# Optimising a Nanobody Against a MurR/RpiR Family Regulator from Shinella

The target is a MurR/RpiR family transcriptional regulator from the bacterium Shinella, possibly a single domain of it. Regulators of this family typically bind DNA through a helix-turn-helix domain and often control sugar metabolism. The binder is a nanobody, a single antibody domain that contacts its target mainly through three loops, CDR1, CDR2 and CDR3. Both chains are numbered sequentially from their first residue.

Target sequence: MPTIQKLKEQIARGEHSFGVEQQRALSLLFDHPDVAAFGRLPSVANRCGVSQTTIVHLAKKAGFLGFKEMRAAFQRHLLERSSYCSPQGSVD

Starting nanobody: EVQLVESGGGVVQPGGSLRLSCVASRIIYNLFLMAWYRQTPGNQRDWLATIFSDGSKQYADSVKGRFTVSRDNAKNTVYLQMNSLRPEDTALYYCRDNARGYWGQGTLVTVSS

The two are predicted to dock like this:
Amino acid sequence: MPTIQKLKEQIARGEHSFGVEQQRALSLLFDHPDVAAFGRLPSVANRCGVSQTTIVHLAKKAGFLGFKEMRAAFQRHLLERSSYCSPQGSVD
Amino acid sequence: EVQLVESGGGVVQPGGSLRLSCVASRIIYNLFLMAWYRQTPGNQRDWLATIFSDGSKQYADSVKGRFTVSRDNAKNTVYLQMNSLRPEDTALYYCRDNARGYWGQGTLVTVSS
């Protein structure tokens, strides 16, 4: 299963061939990873302004089995960011 | 159809700075996956930097710390601030819409004494 960080790196380098609507949706989900991590497929599609089929196809093109696996990858991404960020003046 | 126009290239001494601009000639709802590349004669175009719609940025190791990509959505423009320029930065610089695959025509940067 690809990570969100790896996917962003591939997209940044132009190594993926997504359609315009797919890339717009991915960009919104990168901006708001909570939408991807905690949303149901219909609400994610509505928030991105695309069809549910578009969300499923972009998840598969990104290397996920489907929407549920992509959602899990975004959940993991958010947890990794929380776990590795310390407050200013760290108390760990 | 999107047309991308780079500007701001020129001749600069080593250690100098330049700011490149890339203007989309058509209104795009947002410029959400814009990148800068450069090309020297006889070589492939090298990726340099990308800016995402959320403002997050990624850089090639060769320019990290010296180049900064930024965006002004109101002007439909992406910038590349190039500092501490070296002779090896001499190249034709392109912007690219990595979402749609369109390239600009390029702007020449020459770093020489």
């Amino acid at each position: 299963m690809p990570t969100i960080q790896k996917l962003k790196e591939q997209i940044a380098r132009g190594e993926h061939s997504f359609g315009v609507e797919q890339q717009r949706a991915l960009s919104l989900l990168f901006d708001h990873p909570d939408v991807a991590a905690f949303g149901r497929l219909p609400s994610v599609a509505n928030r991105c302004g695309v069809s549910q089929t578009t969300i499923v196809h972009l998840a598969k093109k990104a290397g996920f089995l489907g929407f549920k696996e992509m959602r899990a990858a975004f959940q993991r991404h958010l947890l990794e960011r929380s776990s590795y960020c310390s407050p200013q003046g760290s108390v760990d | 159809e999107v047309q991308l126009v780079e500007s701001g290239g020129g001749v600069v001494q080593p250690g100098g700075s330049l700011r490149l601009s890339c203007v989309a000639s058509r209104i795009i709802y947002n410029l959400f996956l814009m990148a800068w590349y450069r090309q020297t004669p006889g070589n492939q175009r090298d990726w340099l930097a990308t800016i995402f719609s959320d403002g997050s940025k990624q850089y090639a190791d060769s320019v990290k710390g010296r180049f900064t990509v930024s965006r002004d959505n109101a002007k439909n423009t992406v910038y590349l601030q190039m500092n501490s320029l070296r002779p090896e930065d001499t190249a034709l610089y392109y912007c690219r819409d990595n979402a749609r695959g369109y390239w600009g025509q390029g702007t020449l940067v020459t770093v020489s004494s």

The site is formed by two helical stretches of the target and the loop between them. The first contributes Lys8, Glu9, Ile11, Ala12 and Arg13; the second runs from Val20 to Asp31 and includes Gln23, Ser27 and Phe30. It is therefore a mixed surface, with greasy patches at Ile11, Ala12, Val20 and Phe30 bordered by charges at Lys8, Glu9 and Asp31.

In the starting design, binder Phe32 and Leu33 (CDR1) cover Gln23 and Ile11. Thr50, Phe52, Ser53, Asp54, Ser56 and Gln58 (CDR2) span Lys8 to Asp31, and CDR3 adds Asn98, Ala99 and Arg100. Framework residues Tyr37 and Trp47 hydrogen-bond to the target backbone at Arg13 and Ala12.

All structures and outcomes below are computed by a model, and nothing has been measured. Each round applies one or more swaps to the working design, the best found so far.

## 1. Phe52 to Leu with Asn98 to Leu

In CDR2, binder Phe52 lies against target Lys8, Ala12 and Phe30. In CDR3, the Asn98 side chain hydrogen-bonds to the backbone of Ala12. Both become leucine.

The modelled interaction gets weaker, so the starting design remains the working design. The model reaches no reliable pose, and new contacts cannot be read. Leucine cannot form a side-chain hydrogen bond, which may explain part of the loss, though the two swaps are not separated.

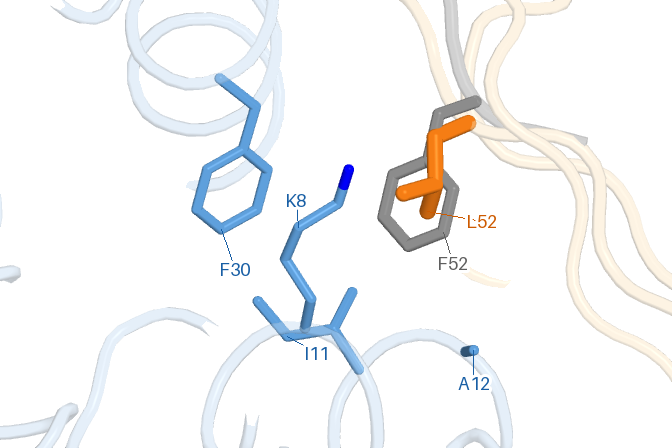
Phe52 to Leu laid onto the earlier design's pose, near target Lys8, Ile11, Ala12 and Phe30 (old side chain gray, new one orange, target residues blue). Throughout, dashed lines are the polar contacts of just the one model drawn; a bond that most other predictions lack is treated as absent in the text.

## 2. Thr50 to His with Phe52 to Leu

Binder Thr50, in CDR2, sits over target Ala12 and hydrogen-bonds to its backbone. It becomes histidine, while Phe52 again becomes leucine.

This pair is expected to reduce affinity, and the working design stays as it was. Its placement is too uncertain to show contacts. Histidine is bulkier than threonine and may fit poorly against Ala12, but the leucine could equally be responsible.

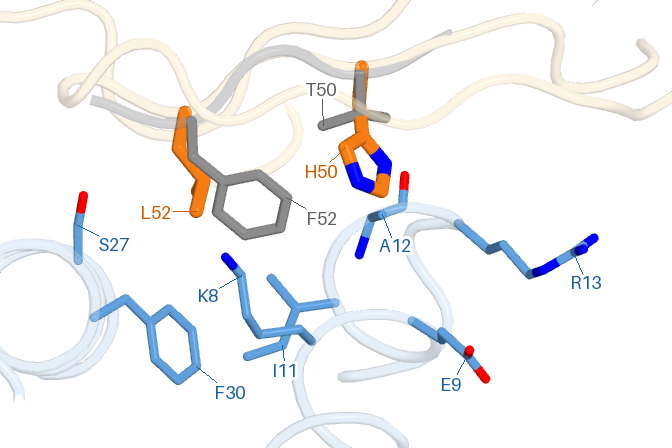
Thr50 to His and Phe52 to Leu laid onto the earlier design's pose, with target Lys8, Glu9, Ile11, Ala12, Arg13, Ser27 and Phe30.

## 3. Phe32 to Gln, Phe52 to Glu and Ala99 to Gln

Binder Phe32 (CDR1) covers target Gln23, Arg24 and Ser27, Phe52 keeps its place over Lys8, Ala12 and Phe30, and Ala99 (CDR3) touches Gln23. The swaps bring in glutamine, glutamate and glutamine respectively.

The modelled interaction gets weaker, and none of the three is kept. The model offers no dependable interface for the variant. A plausible cause is the replacement of two aromatic rings by polar or charged chains, which suit greasy neighbours such as Phe30 less well.

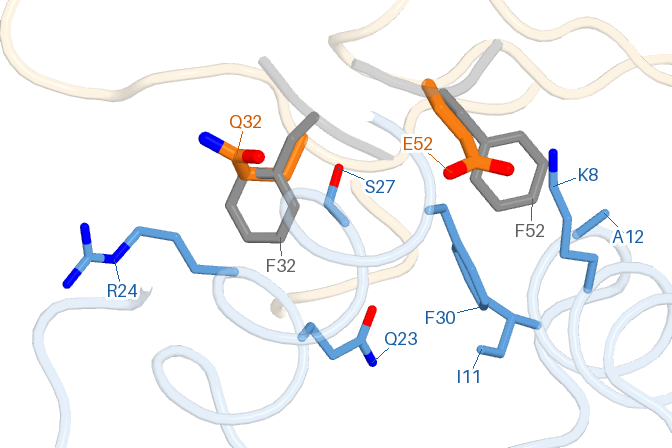
Phe32 to Gln and Phe52 to Glu laid onto the earlier design's pose, with target Lys8, Ile11, Ala12, Gln23, Arg24, Ser27 and Phe30.

## 4. Thr50 to Ile, Gln58 to His and Asn98 to Leu

Thr50 and Asn98 each hydrogen-bond to the Ala12 backbone through their side chains. Gln58, at the far end of CDR2, rests on target Glu9 and Ala12. They become isoleucine, leucine and histidine, in that order.

Weaker binding is predicted, and the working design is unchanged. Again the pose is unreliable. Two of the swaps remove side chains able to hydrogen-bond to Ala12, a likely but unproven reason.

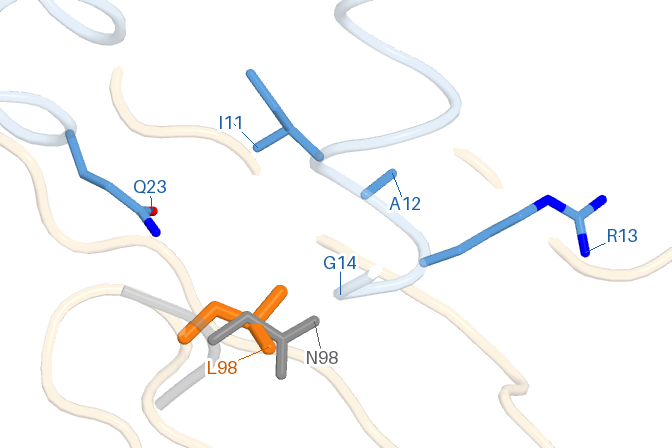
Asn98 to Leu laid onto the earlier design's pose, near target Ile11, Ala12, Arg13, Gly14 and Gln23.

## 5. Leu33 to Val with Arg100 to Leu

Binder Leu33, in CDR1, lies against target Ile11, and Arg100, in CDR3, against Val20. The first is trimmed to valine; the second loses its charge and becomes leucine.

The modelled interaction gets much stronger, and both swaps enter the working design. Val33 keeps Ile11, while Leu100 holds Val20 and adds Gln23. Phe32 gives up Arg24 but reaches Leu26 and Phe30, Asn98 meets Gly14, and Ser53 loses a hydrogen bond to Asp31. The closer greasy packing around Phe32 may account for the gain, but the contribution of each swap is unknown.

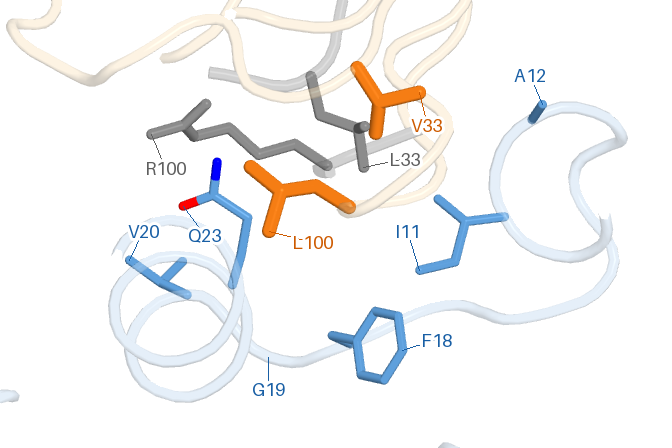
Leu33 to Val and Arg100 to Leu, with target Ile11, Ala12, Phe18, Gly19, Val20 and Gln23.

## 6. Phe32 to Trp

Binder Phe32 now sits among target Gln23, Leu26, Ser27 and Phe30. It alone is swapped, for the larger aromatic tryptophan.

The change is expected to enhance affinity, and Trp32 joins the working design. It touches the same four target residues as before. The likely benefit is size, since the wider ring system can cover more of this largely greasy patch.

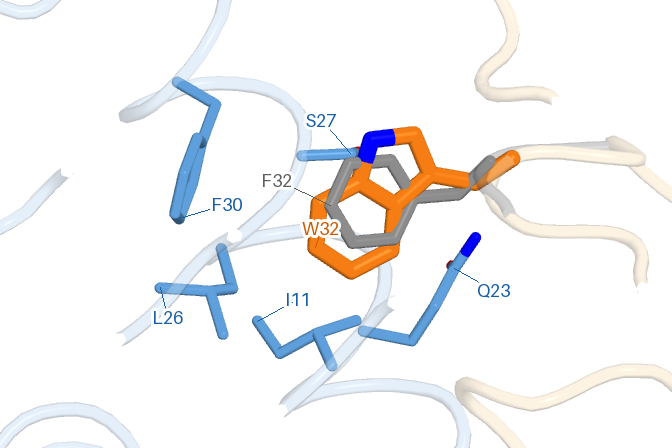
Phe32 to Trp, with target Ile11, Gln23, Leu26, Ser27 and Phe30.

## 7. Thr50 to Phe, Ala99 to Pro and Gly101 to Ala

Thr50 keeps its hydrogen bond to the Ala12 backbone. Ala99 touches target Gln23 and shares a backbone-to-backbone hydrogen bond with Phe18, while Gly101 only grazes Ser17. Phenylalanine, proline and alanine replace them.

The modelled interaction gets much weaker, and the working design stands. No trustworthy pose emerges. Proline is rigid and limits backbone hydrogen bonding, so it may disturb the loop, although phenylalanine at position 50 is also a large change.

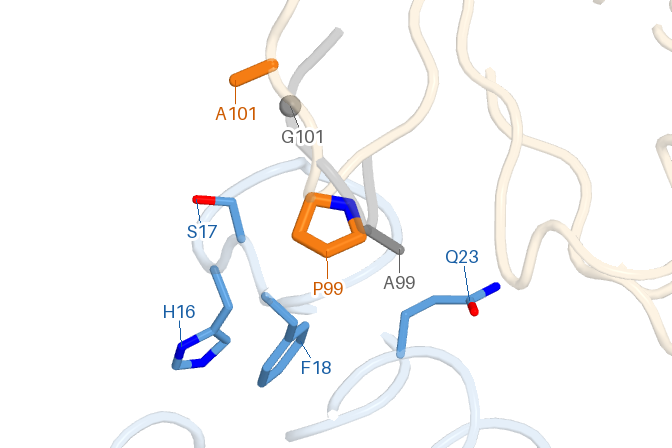
Ala99 to Pro and Gly101 to Ala laid onto the earlier design's pose, with target His16, Ser17, Phe18 and Gln23.

## 8. Phe52 to Tyr with Tyr102 to Lys

Phe52 now rests on target Lys8, Ile11 and Ala12. Tyr102, late in CDR3, has no lasting contact with the target. The swaps are to tyrosine and lysine.

A large drop in affinity is predicted, and neither swap is kept. Tyr52 gains a hydrogen bond to the Lys8 backbone but loses Ile11. Nearby, Ser56 loses its hydrogen bond to Lys8, and Gln58 leaves Glu9 and Ala12. The single new bond probably does not repay these losses; Lys102 still makes no steady contact.

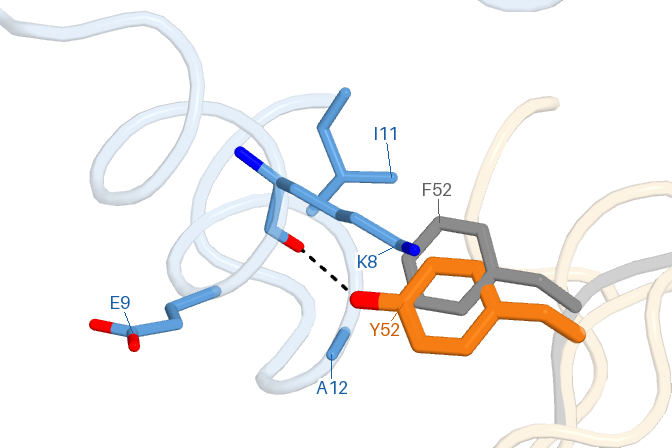
Phe52 to Tyr, near target Lys8, Glu9, Ile11 and Ala12.

## 9. Asn98 to Gln with Leu100 to Gly

Asn98 hydrogen-bonds to the Ala12 backbone and rests on target Gly14. Leu100 lies against Val20 and Gln23. They become glutamine and glycine.

The modelled interaction gets weaker, leaving the working design in place. Gln98 keeps the hydrogen bond and spreads over Ala12, Arg13 and Gly14. Gly100 has only loose contact with Ser17, Phe18 and Gln23, and binder Asp54 comes near the like-charged Asp31. The missing side chain at position 100 is a reasonable explanation.

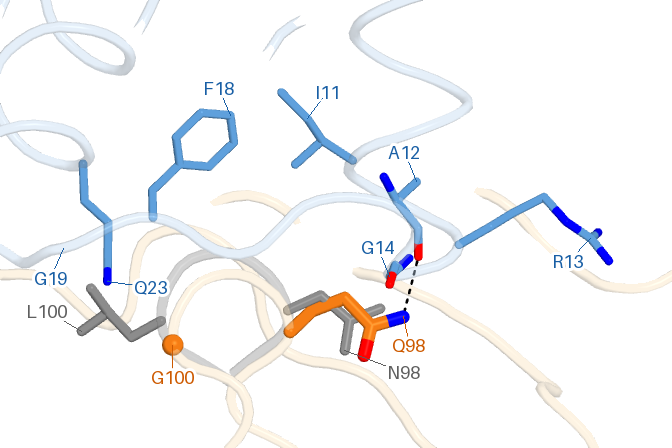
Asn98 to Gln and Leu100 to Gly, with target Ile11, Ala12, Arg13, Gly14, Phe18, Gly19 and Gln23.

## 10. Asn98 to Ile, Ala99 to Asn and Leu100 to Val

Three neighbours in CDR3 change together. Asn98 holds the Ala12 backbone and Gly14, Ala99 holds Gln23 and the Phe18 backbone, and Leu100 covers Val20 and Gln23.

The modelled interaction gets much weaker, so all three are dropped. Ile98 retains Gly14 but not the hydrogen bond to Ala12. Asn99 still reaches Phe18 and Gln23, now bonding through its side chain, while Val100 loses steady contact and binder Tyr29 picks up Val20. Isoleucine's inability to hydrogen-bond through its side chain is one probable factor.

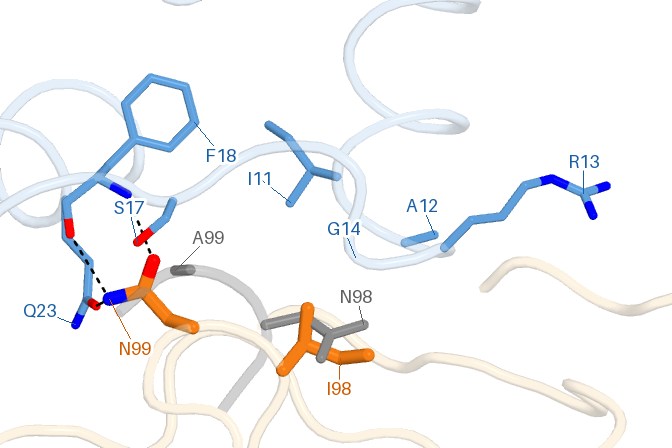
Asn98 to Ile and Ala99 to Asn, with target Ile11, Ala12, Arg13, Gly14, Ser17, Phe18 and Gln23.

## 11. Asp54 to Ser, Ser56 to Thr and Leu100 to His

In CDR2, binder Asp54 forms a salt bridge with target Lys8, and Ser56 hydrogen-bonds to the same lysine. Leu100 remains against Val20 and Gln23. Serine, threonine and histidine take their places.

The set is expected to reduce affinity sharply and is not kept. Ser54 has only a faint contact with Asp31, Thr56 has no stable one, and Phe52 also leaves Lys8. His100 keeps both of its neighbours. The loss of an opposite charge for Lys8 is the most likely reason.

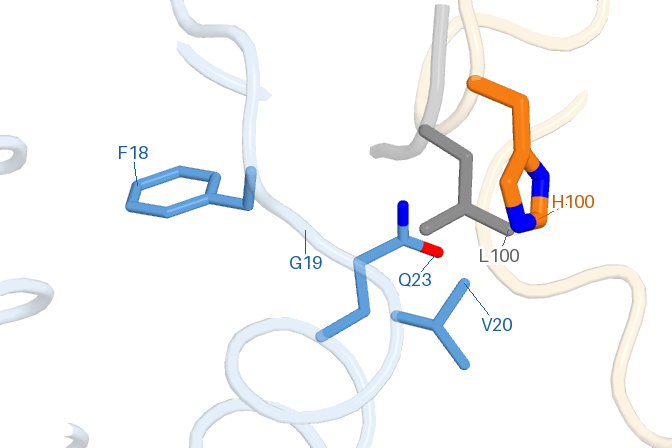
Leu100 to His, near target Phe18, Gly19, Val20 and Gln23.

## 12. Thr50 to Glu, Leu100 to Gly and Gly101 to Asp

Thr50 sits on target Ala12 and bonds to its backbone, Leu100 covers Val20 and Gln23, and Gly101 lies loosely by Ser17. The swaps introduce two acids and a glycine.

The modelled interaction gets much weaker, and the working design does not change. The variant's pose cannot be relied upon. Placing a charged glutamate against the small, greasy Ala12 may be costly, but any of the three could contribute.

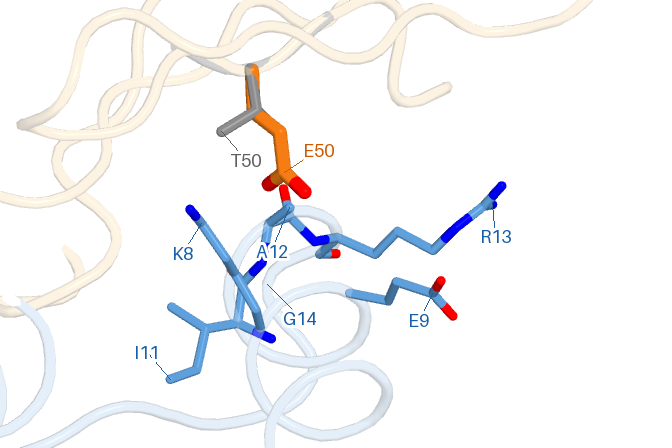
Thr50 to Glu laid onto the earlier design's pose, with target Lys8, Glu9, Ile11, Ala12, Arg13 and Gly14.

## 13. Asn98 to Gln with Leu100 to Arg

Asn98 again starts from its bond to the Ala12 backbone and its contact with Gly14, and Leu100 from Val20 and Gln23. Glutamine replaces the first; arginine returns at the second.

The predicted interaction is essentially unchanged, and the working design is retained. Gln98 keeps the hydrogen bond and touches Ala12 and Gly14, while Arg100 only brushes Gln23. Phe52 regains Phe30, and Ser53 and the Asp54 backbone hydrogen-bond to Asp31, but Ala99 loses its bond to Phe18. Gains and losses may simply offset each other.

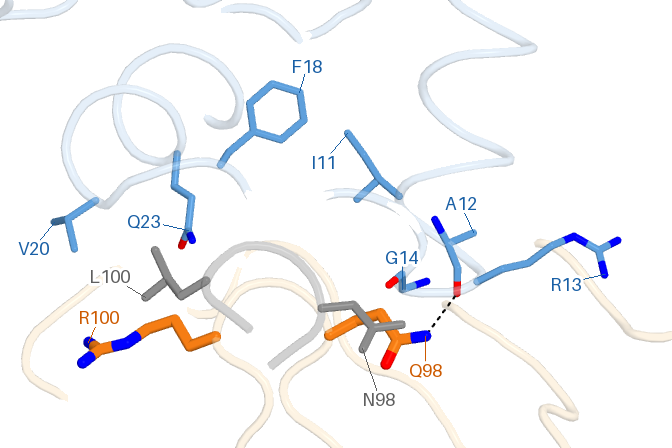
Asn98 to Gln and Leu100 to Arg, with target Ile11, Ala12, Arg13, Gly14, Phe18, Val20 and Gln23.

## 14. Gln58 to Glu, Asn98 to Gln and Leu100 to Arg

This round repeats the previous pair and adds glutamate at position 58, where Gln58 rests on target Glu9 and Ala12.

The modelled interaction gets much weaker, and nothing is carried forward. Glu58 still touches Ala12 but now faces the like-charged Glu9. Gln98 keeps its bond to Ala12, Arg100 hydrogen-bonds to Gln23, and the whole pose shifts. As the pair without Glu58 holds level, the added acid accounts for the difference, probably through charge repulsion.

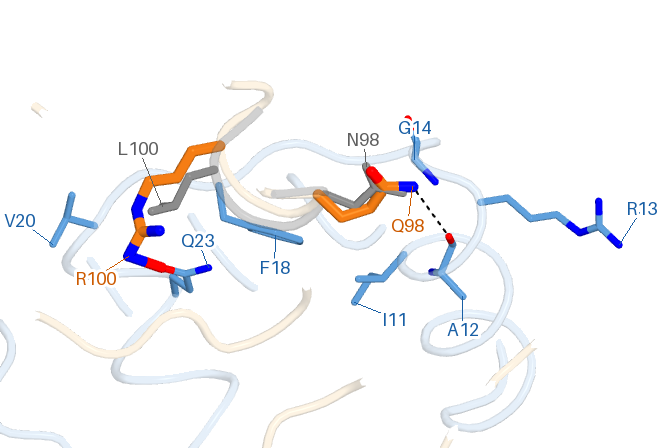
Asn98 to Gln and Leu100 to Arg, with target Ile11, Ala12, Arg13, Gly14, Phe18, Val20 and Gln23.

## 15. Asn98 to Glu, Ala99 to Pro and Gly101 to Arg

Asn98 and Ala99 hold the target backbone at Ala12 and Phe18 respectively, and Gly101 sits lightly by Ser17. They become glutamate, proline and arginine.

Much weaker binding is predicted, and the working design persists. The model finds no convincing arrangement. The three swaps change charge, stiffness and bulk within one short loop, so the cause cannot be assigned to any one of them.

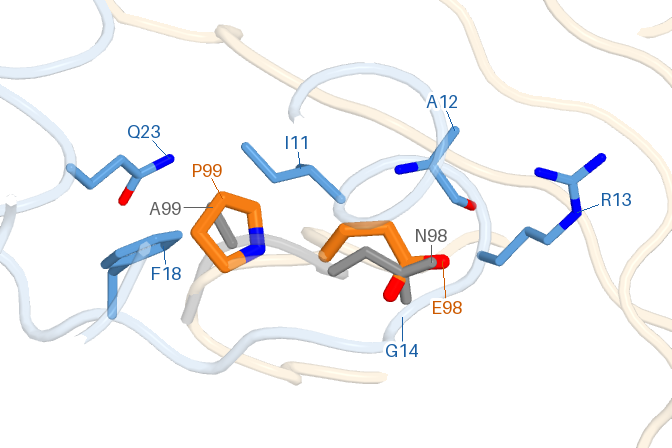
Asn98 to Glu and Ala99 to Pro, with target Ile11, Ala12, Arg13, Gly14, Phe18 and Gln23.

## 16. Leu100 to Phe with Gly101 to Leu

Leu100 lies against target Val20 and Gln23, and Gly101 has only slight contact with Ser17. Both receive larger greasy side chains, phenylalanine and leucine.

The modelled interaction gets much weaker, and both swaps are rejected. Phe100 keeps its two neighbours and Leu101 gains firmer contact with Ser17, but Gln58 loses Ala12. These contacts do not explain so large a drop, though added bulk in the loop is a possible cause.

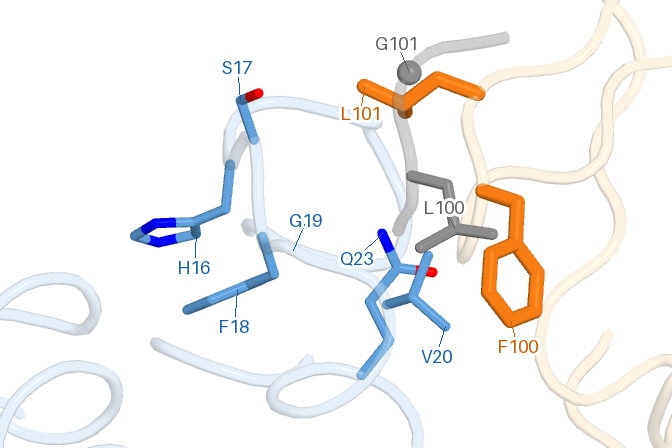
Leu100 to Phe and Gly101 to Leu, with target His16, Ser17, Phe18, Gly19, Val20 and Gln23.

## 17. Gln58 to Ile

Gln58, resting on target Glu9 and Ala12, is swapped alone for isoleucine, which is greasy and cannot hydrogen-bond through its side chain.

The change is expected to reduce affinity, and Gln58 stays in the working design. Ile58 touches the same two residues, so the contacts leave the loss unexplained.

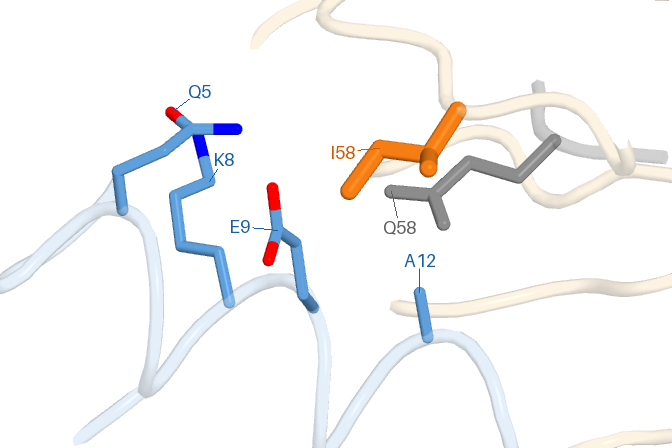
Gln58 to Ile, near target Gln5, Lys8, Glu9 and Ala12.

## 18. Gln58 to Ile, Ala99 to Gly and Leu100 to Arg

Isoleucine at position 58 is tried again, now with two CDR3 swaps. Gln58 touches target Glu9 and Ala12, Ala99 holds Gln23 and the Phe18 backbone, and Leu100 covers Val20 and Gln23.

The modelled interaction gets stronger, and all three swaps enter the working design. Ile58 now reaches Lys8 as well as Glu9 and Ala12. The Gly99 backbone hydrogen-bonds to Gln23, as does Trp32, while Arg100 stays only loosely near Val20 and Gln23. Trp47 gains contact with Ala12, and Phe52 with Phe30. Since Ile58 alone is unfavourable, the benefit depends on its CDR3 partners; glycine's flexibility may help the loop settle.

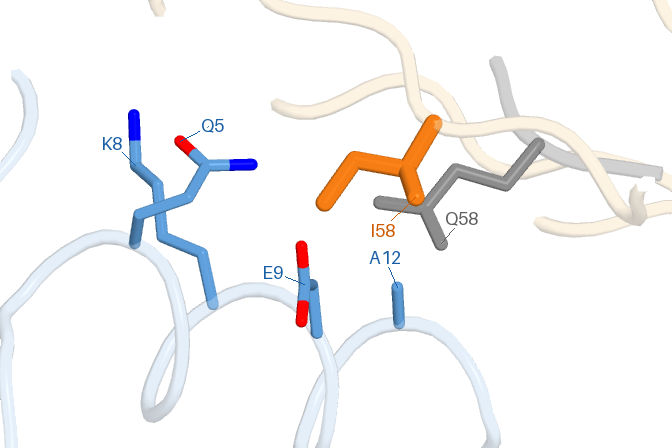
Gln58 to Ile, near target Gln5, Lys8, Glu9 and Ala12.

## The final design

The design from round 18 is the best overall, and its modelled interaction is much stronger than that of the starting design. It differs from the start by Trp32, Val33, Ile58 and Gly99; position 100 is arginine once more.

Final nanobody: EVQLVESGGGVVQPGGSLRLSCVASRIIYNLWVMAWYRQTPGNQRDWLATIFSDGSKIYADSVKGRFTVSRDNAKNTVYLQMNSLRPEDTALYYCRDNGRGYWGQGTLVTVSS

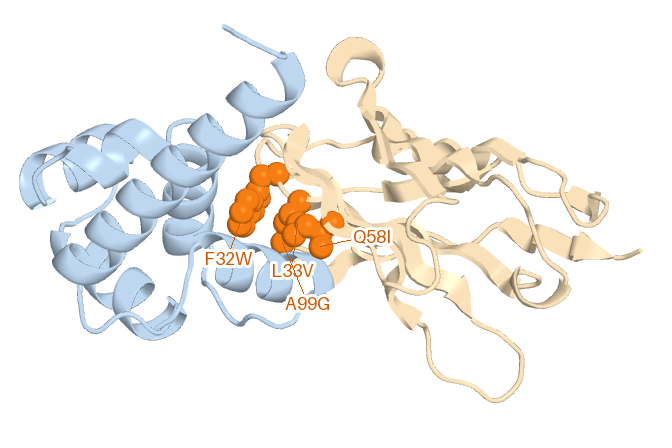
The whole final complex, target pale blue and binder pale orange, with the side chains that differ from the start as orange spheres.

## What this target wants from a binder

The predictions favour a large aromatic side chain at binder position 32, over target Gln23, Leu26, Ser27 and Phe30. Tryptophan improves on phenylalanine there in a swap made alone. Beside it, valine at 33 suits Ile11, though its gain came together with a change at position 100.

Ala12 is the centre of the site. Thr50 and Asn98 both hydrogen-bond to its backbone through their side chains, and both are best kept. Every replacement tried at 50 belongs to a losing combination. At 98, glutamine preserves the bond and can hold level, whereas leucine, isoleucine and glutamate appear only in losing sets. Phe52 also merits keeping, since leucine, glutamate and tyrosine all fare worse, though never tested alone.

Charge matters at the edges. Asp54 and Ser56 engage Lys8, and losing both coincides with a large predicted drop. Glutamate at 58, facing Glu9, is the clearest swap to avoid. Isoleucine there is favoured only alongside Gly99 and Arg100.

In CDR3, the predictions favour a small residue at 99, with glycine in the best design and proline in none that improved. Position 100 accepts leucine or arginine, depending on its partners; with Gln98 in place, arginine does better than glycine. Gly101 is best left alone, because every set that alters it is predicted to be much weaker, although its own share of those losses remains unknown.